Side-chain preferences of an antibody Fv against a halobacterial PIN domain

The surface covered by this antibody Fv is a mostly helical face of a PIN domain-containing protein from Halobacteria. One stretch is rich in acidic residues and carries a tyrosine, while another presents arginines, histidines and a methionine. All structures and binding changes described here are computational predictions, not experimental observations.

Target sequence: MKVLFDAEALVAFAFDEPGADAVEDVLDDVYNGDVNGYVTTVNLAEFRYVAARLRSAERADAHIAHLERMGVVTYGIDDVWKRASDLKTEYTLSLGDAYALAAAKEEDAGKSEVVLLVGADDDYDELEDTEEFGHLIERFREVSD

Starting Fv: VH: QVQLQESGPGLVKPSETLSLTCTVSGFSISRSFWHWVRQAPGKGLEWLGVITRSGTAYYNTPFTSRLTISVDTSKNQFSLKLSSVTAADTAVYYCAREHLIALLHWGQGTLVTVSS VL: EIVLTQSPDFQSVTPKEKVTITCRASQSVFDFLHWYQQKPDQSPKLLIKHASKLESGIPSRFSGSGSGTDFTLTINSLEAEDAATYYCQQTNGYLATFGQGTKLEIK

Here is the predicted structure of the unmutated complex.
Amino acid sequence: MKVLFDAEALVAFAFDEPGADAVEDVLDDVYNGDVNGYVTTVNLAEFRYVAARLRSAERADAHIAHLERMGVVTYGIDDVWKRASDLKTEYTLSLGDAYALAAAKEEDAGKSEVVLLVGADDDYDELEDTEEFGHLIERFREVSD
Amino acid sequence: QVQLQESGPGLVKPSETLSLTCTVSGFSISRSFWHWVRQAPGKGLEWLGVITRSGTAYYNTPFTSRLTISVDTSKNQFSLKLSSVTAADTAVYYCAREHLIALLHWGQGTLVTVSS
Amino acid sequence: EIVLTQSPDFQSVTPKEKVTITCRASQSVFDFLHWYQQKPDQSPKLLIKHASKLESGIPSRFSGSGSGTDFTLTINSLEAEDAATYYCQQTNGYLATFGQGTKLEIK
């Protein structure tokens, strides 16, 4: 089992936002070796600037160091940038979301052993309804109505 | 499920090297950070150091010249060596596994006495 | 070096009372502070991680709060089995430190 974290999931865990316990449960599994956890370099950069604006750059860097210690591995983007570009072209996605989904698709062996852990972002709504991507998307908190 | 067990001599002579091994079962040693902590009789916990997944060790400042932490991945063990010991190094020594940045799994602890 | 100072060093307490133990860091550790319980002749046991997160299997009468430099462990309605020594630990960076400990005894 592989899990990719988007920035929203990591922010929720780091700052105890709604859904933080669900993200922690996944991180427990990463730390126990039951799940391989990843964050793309782009999503990590997004986490950093969001966390820096919410608190400070020093606190953001401390959280990044601790994610690495928990067993979250930075996912290199060299092999997924074309797929991310195609997704950004075809769908209304932020650049970070496009990279996260591209990395999840790259790791997908067609056996649904990969999930992208996302929040309530509407950008994923149309993708959840597709056969190609719907099985990859898992929300850690409810979509706000 | 994850179990840690300290082993080594219970008695060490002054000026010699204290050597302990922590044997890990139920988890691969290459997947975590591993700590040594000690407690002198009647005293508080003292953090000694940590070894990372990459094999890099970080030591508490007073111990940087005397302490070595190492890993043997083929035996699923990590070790502590503390050189030039004195009576002040008499303590219960614990090994511990880091989980979510905190020390969740602990060994039973082993008493090492430094005495002639 | 980040120094953690606990208060009090010792407290004699009556069952069912609310108990508060504090930990003060010499510089900010953000929320990377953890609490441990140690009973005589036992290994330490993790109670609270990340300042306020209750570890699985720990009774809900234990809670933690604080951020930055000032942290509190609270035991709501103390039980006899809670007689132990309590330690805070910070992990902001690779070099961890422990507080000096707080011993609770049942009166």

Binder residues carry the prefix H: (heavy chain) or L: (light chain) and are numbered sequentially along each chain; target residues have no prefix. Each step makes substitutions in the parent, the best design so far.

Assessment of L:T91D, in CDR-L3, places its predicted binding about level with the parent, which is kept. Both residues hydrogen-bond to His66 through the backbone, which may explain why the added charge is tolerated. Elsewhere, L:His50 loses contact with Phe13.

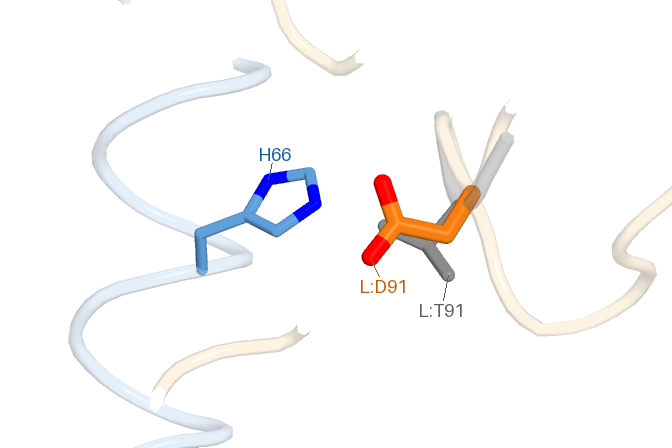
L:T91D beside His66, with the old side chain gray, the new one orange and target residues blue. These views use one predicted model apiece and draw its polar contacts as dashes; the discussion ignores those that don't recur across predictions.

Consider L:N92L, also in CDR-L3. Predicted affinity rises, and this variant becomes the parent. Asparagine grazes Ala62 and His66, and leucine only Ala62. Meanwhile, H:Ile101 loses its packing against Met70, L:His50 its contact with Phe13, and L:Thr91 its bond to His66. These contacts do not explain the gain.

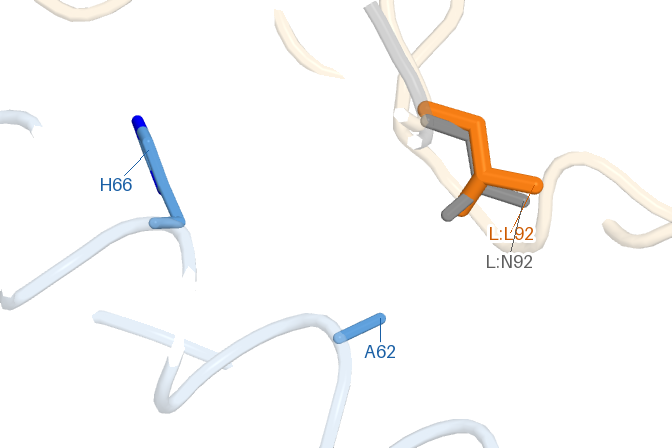
L:N92L beside Ala62 and His66.

With H:R53K, in CDR-H2, modelled affinity improves greatly, and the substitution is carried forward. Both residues lie against Tyr31, but arginine hydrogen-bonds to the backbone of Arg69 and lysine to that of Tyr31. H:Leu100 also gains packing against Asp28 and Tyr31. The smaller cation may let the heavy chain settle more closely around the target's tyrosine.

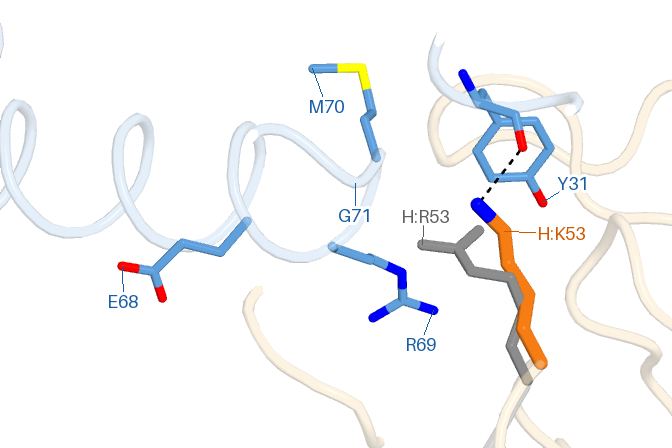
H:R53K with Tyr31, Arg69 and Met70.

The model suggests that H:F33R/L:F32L severely hinders recognition, so the parent stays. In CDR-H1, H:Phe33 rests against Arg69 and bonds to Tyr31 through its backbone; in CDR-L1, L:Phe32 covers Ala62, His63 and His66. The variant cannot be placed reliably on the target. Repulsion from Arg69 and lost aromatic packing are plausible causes, but neither substitution is isolated.

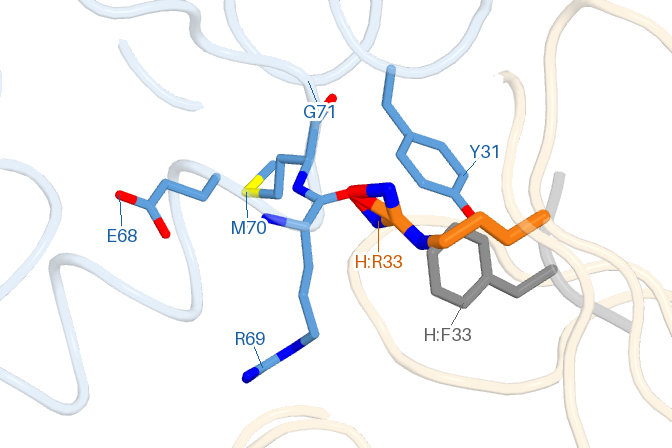
H:F33R with Tyr31, Arg69 and Met70.

According to the prediction, H:I101D makes the binder far worse at holding the target, and it is discarded. This CDR-H3 isoleucine lies against His66 and Arg69, while the variant yields no dependable complex. The cost of stripping water from a carboxylate may outweigh any attraction to Arg69.

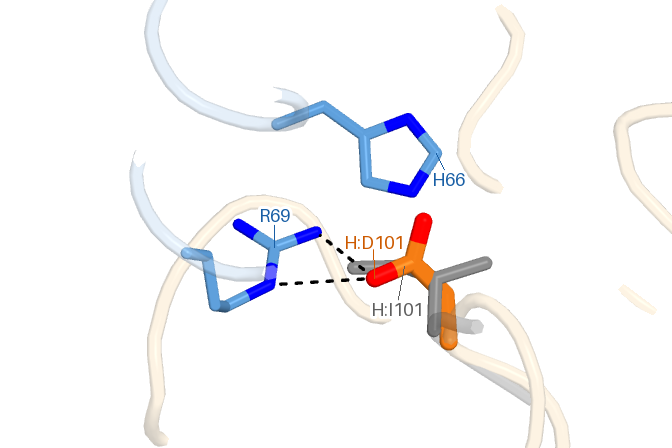
H:I101D beside His66 and Arg69.

Evaluation of H:R31M/H:R97L puts its predicted binding far below the parent, which is retained. H:Arg31, in CDR-H1, touches Asn32, bonds to its backbone and forms a salt bridge with Asp34; H:Arg97, in CDR-H3, also hydrogen-bonds to Asn32. Nonpolar side chains cannot supply these polar links, though the variant's geometry is uncertain and either substitution could be responsible.

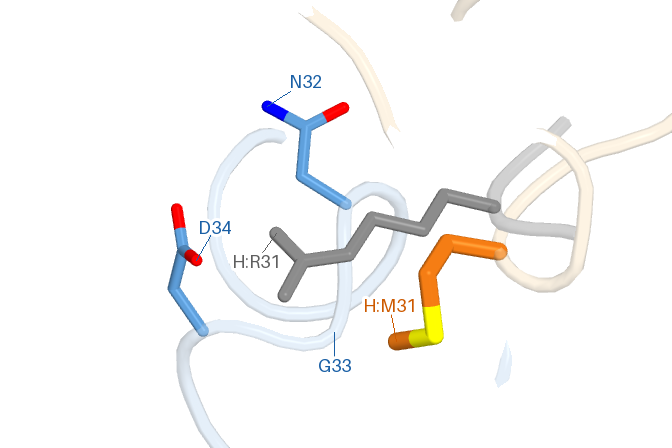
H:R31M with Asn32, Gly33 and Asp34.

Take L:F32H. Expected affinity falls sharply, and the parent stands. No trustworthy bound arrangement emerges. Histidine keeps a flat ring but is smaller and more polar, suggesting that the patch formed by Ala62, His63 and His66 prefers the hydrophobic face of phenylalanine.

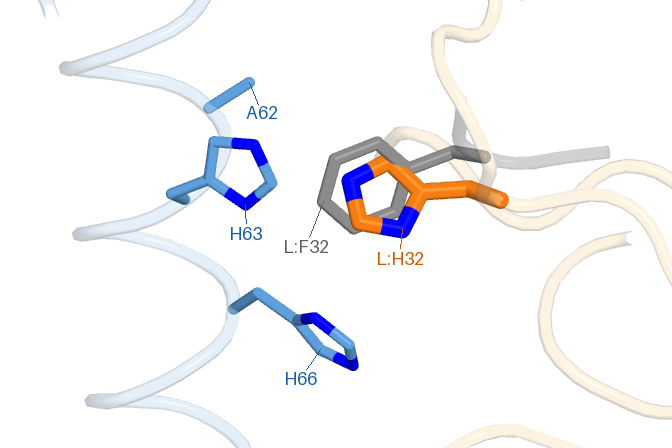
L:F32H with Ala62, His63 and His66.

With H:F27M, in CDR-H1, computed affinity is roughly retained, and the parent is unchanged. The ring rests on Asn32, whereas methionine only brushes it, and H:Arg31 loses its bond to the Asn32 backbone. These contacts appear to contribute little.

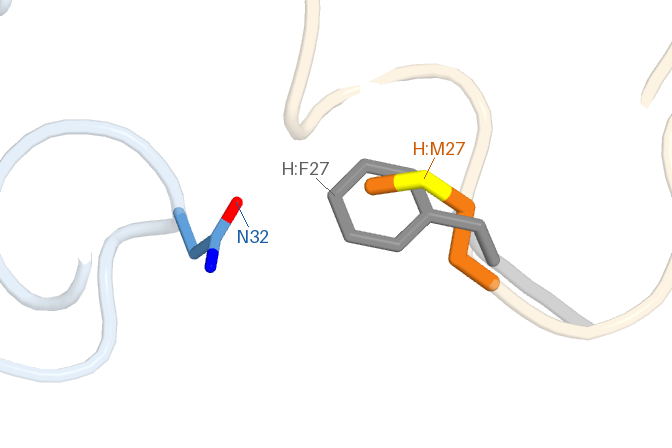
H:F27M beside Asn32.

Modelling suggests that L:F32S/L:K53Q strongly impairs recognition, and the pair is dropped. Serine removes the ring covering Ala62, His63 and His66, while glutamine removes the CDR-L2 charge that pairs with Asp21 and Glu24. The binding mode is unresolved. Given the histidine result, losing the ring might suffice, so the lysine's own contribution remains unknown.

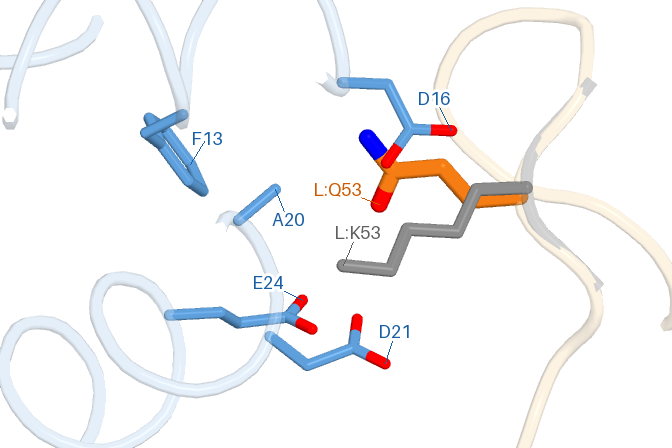
L:K53Q, with the variant laid onto the parent's pose, near Asp16, Asp21 and Glu24.

By the prediction, L:Y94W leaves the binder about as good at holding the target, and it is not adopted. Either ring at this CDR-L3 position lies against Arg69, and the larger indole finds no additional partner.

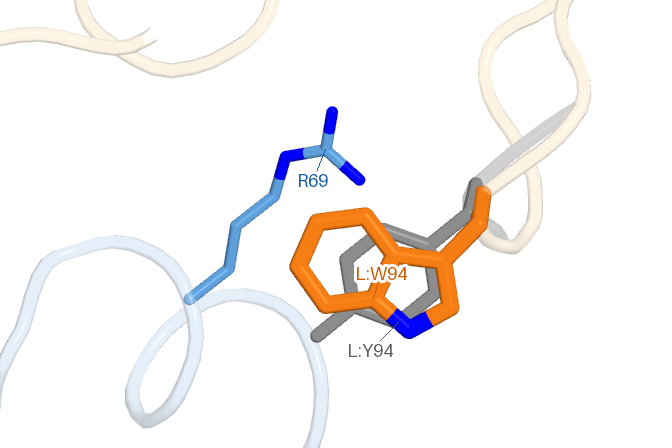
L:Y94W beside Arg69.

The calculation places L:F32D far below the parent, which is kept. No credible complex is obtained. A short, charged side chain probably cannot replace the phenyl ring's broad contact with Ala62, His63 and His66, even with Arg59 nearby. This agrees with every other variant lacking L:Phe32.

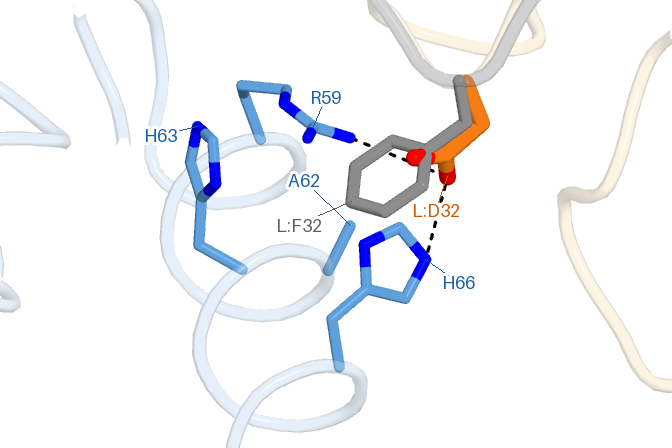
L:F32D with Arg59, Ala62, His63 and His66.

Consider H:S32A, in CDR-H1. Predicted affinity is essentially unchanged, and the parent stays. Both small residues sit against Tyr31, so the hydroxyl seems dispensable in this background.

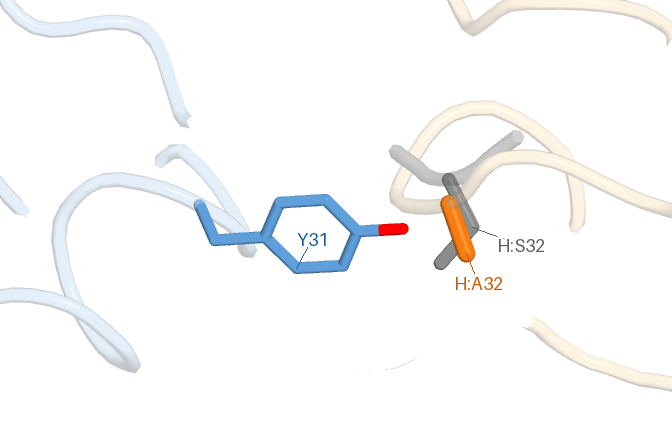
H:S32A beside Tyr31.

With H:E98Y, in CDR-H3, modelled affinity stays about the same, and the parent remains. The backbone bond to Tyr31 persists, but the salt bridge to Arg69 gives way to packing against Tyr31 and Met70 and a hydrogen bond to His66. H:Phe33 shifts its packing from Arg69 to Tyr31 and Met70, H:Leu100 exchanges Asp28 for Phe13, and H:Arg31 loses its bond to Asn32. Gains and losses apparently cancel.

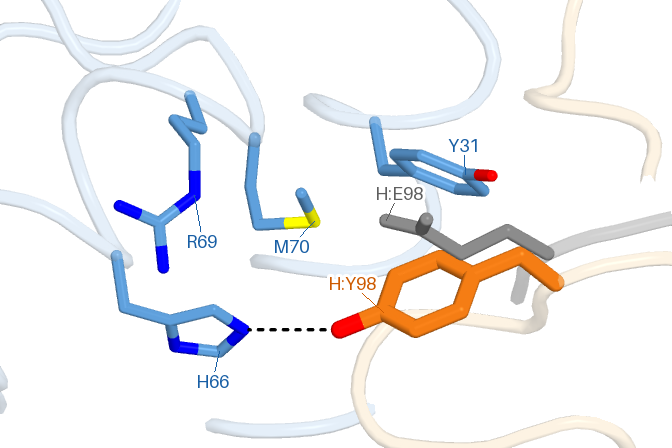
H:E98Y with Tyr31, His66, Arg69 and Met70.

The model suggests that H:H99N/H:L100Y, in CDR-H3, enhances recognition, and both substitutions enter the parent. H:His99 touches and hydrogen-bonds to Asp28; H:Asn99 instead bonds to Tyr31 through its backbone. H:Tyr100 keeps leucine's contacts with Glu24, Asp28, Tyr31 and Met70, reaches Phe13, and hydrogen-bonds to Glu24 and, through its backbone, to His66. H:Phe33 gains packing against Tyr31, while H:Arg31 loses its bond to Asn32 and H:Ile101 its contact with Arg69. A hydroxyl-bearing ring plausibly suits this partly nonpolar, partly acidic surface, but the gain belongs to the pair.

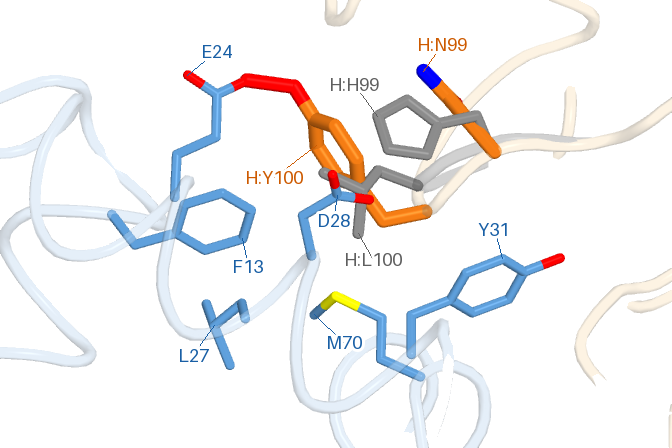
H:H99N/H:L100Y with Phe13, Glu24, Asp28, Tyr31 and Met70.

According to the prediction, L:Y94F makes the binder neither appreciably better nor worse at holding the target, so tyrosine stays. Phenylalanine preserves the packing against Arg69. Together with the tryptophan result, this suggests that an aromatic face is sufficient here.

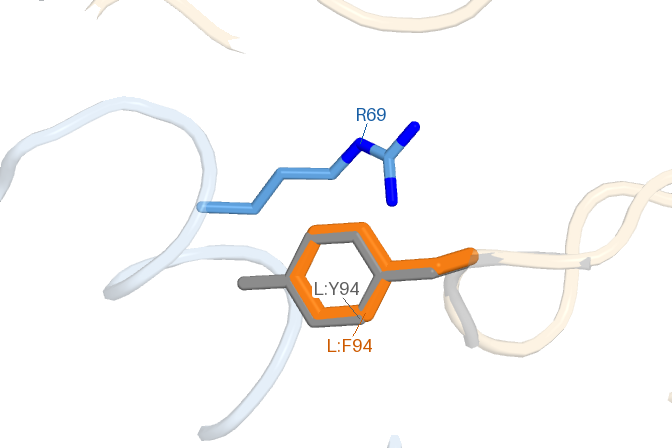
L:Y94F beside Arg69.

Assessment of H:R31S places its predicted binding close to that of the parent, which is retained. Arginine's packing against Asn32 and salt bridge to Asp34 are replaced by a hydrogen bond to the Asn32 backbone, and H:Ser32 now touches Tyr31 without bonding to it. The salt bridge thus seems replaceable. This hints that the earlier double substitution suffers from methionine or from losing H:Arg97, although the backgrounds differ.

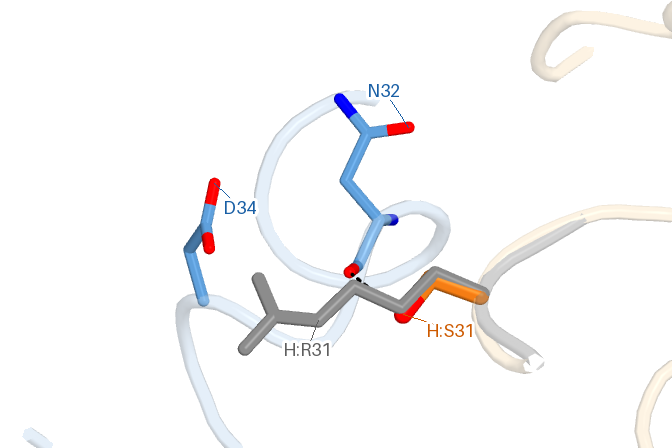
H:R31S beside Asn32 and Asp34.

Take H:F33V. Computed affinity is lowered, and the parent is kept. Valine preserves the backbone bond to Tyr31 but loses the ring's packing against Tyr31 and Arg69. The hydrogen bond from H:Ser32 to Tyr31 also disappears, as do the links from H:Glu98 and L:Gly93 to Arg69. The ring may therefore help position both target residues for their other partners.

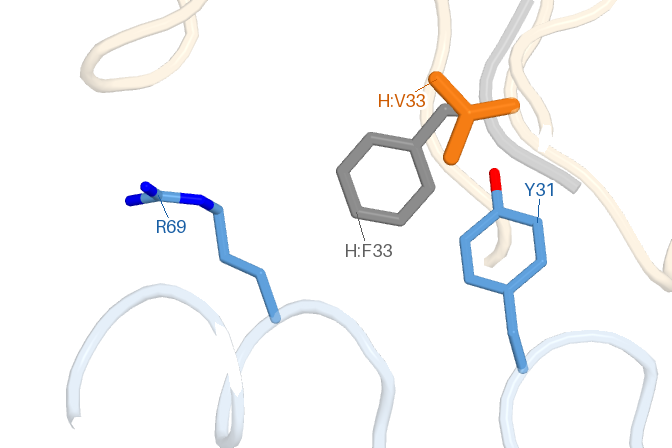
H:F33V beside Tyr31 and Arg69.

The best design overall carries H:R53K/H:H99N/H:L100Y/L:N92L. It is predicted to bind far better than the starting Fv, and its interface is modelled with confidence.

Final Fv: VH: QVQLQESGPGLVKPSETLSLTCTVSGFSISRSFWHWVRQAPGKGLEWLGVITKSGTAYYNTPFTSRLTISVDTSKNQFSLKLSSVTAADTAVYYCARENYIALLHWGQGTLVTVSS VL: EIVLTQSPDFQSVTPKEKVTITCRASQSVFDFLHWYQQKPDQSPKLLIKHASKLESGIPSRFSGSGSGTDFTLTINSLEAEDAATYYCQQTLGYLATFGQGTKLEIK

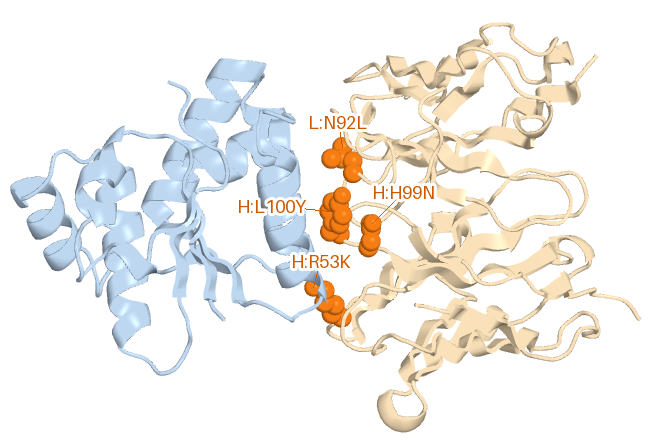
The final complex, with the target pale blue, the binder pale orange and side chains that differ from the start as orange spheres.

The predictions favor a binder that surrounds Tyr31 and Arg69 and covers the helical patch around His66. Hydrophobic side chains appear to carry this interface: phenylalanines at L:32 and H:33, and isoleucine at H:101. Lysine is preferred to arginine at H:53, H:Asn99 and H:Tyr100 are favored together, and leucine is preferred at L:92 for reasons the contacts leave open. L:Lys49 and L:Lys53 complement the acidic surface around Glu24, and H:Arg97 bonds to Asn32, although none is tested alone.

There is more latitude at H:27, H:31, H:32, H:98 and L:91, and among aromatic residues at L:94. The predictions argue against replacing the phenylalanine at L:32 or H:33, placing a carboxylate at H:101, or making H:31 and H:97 nonpolar together.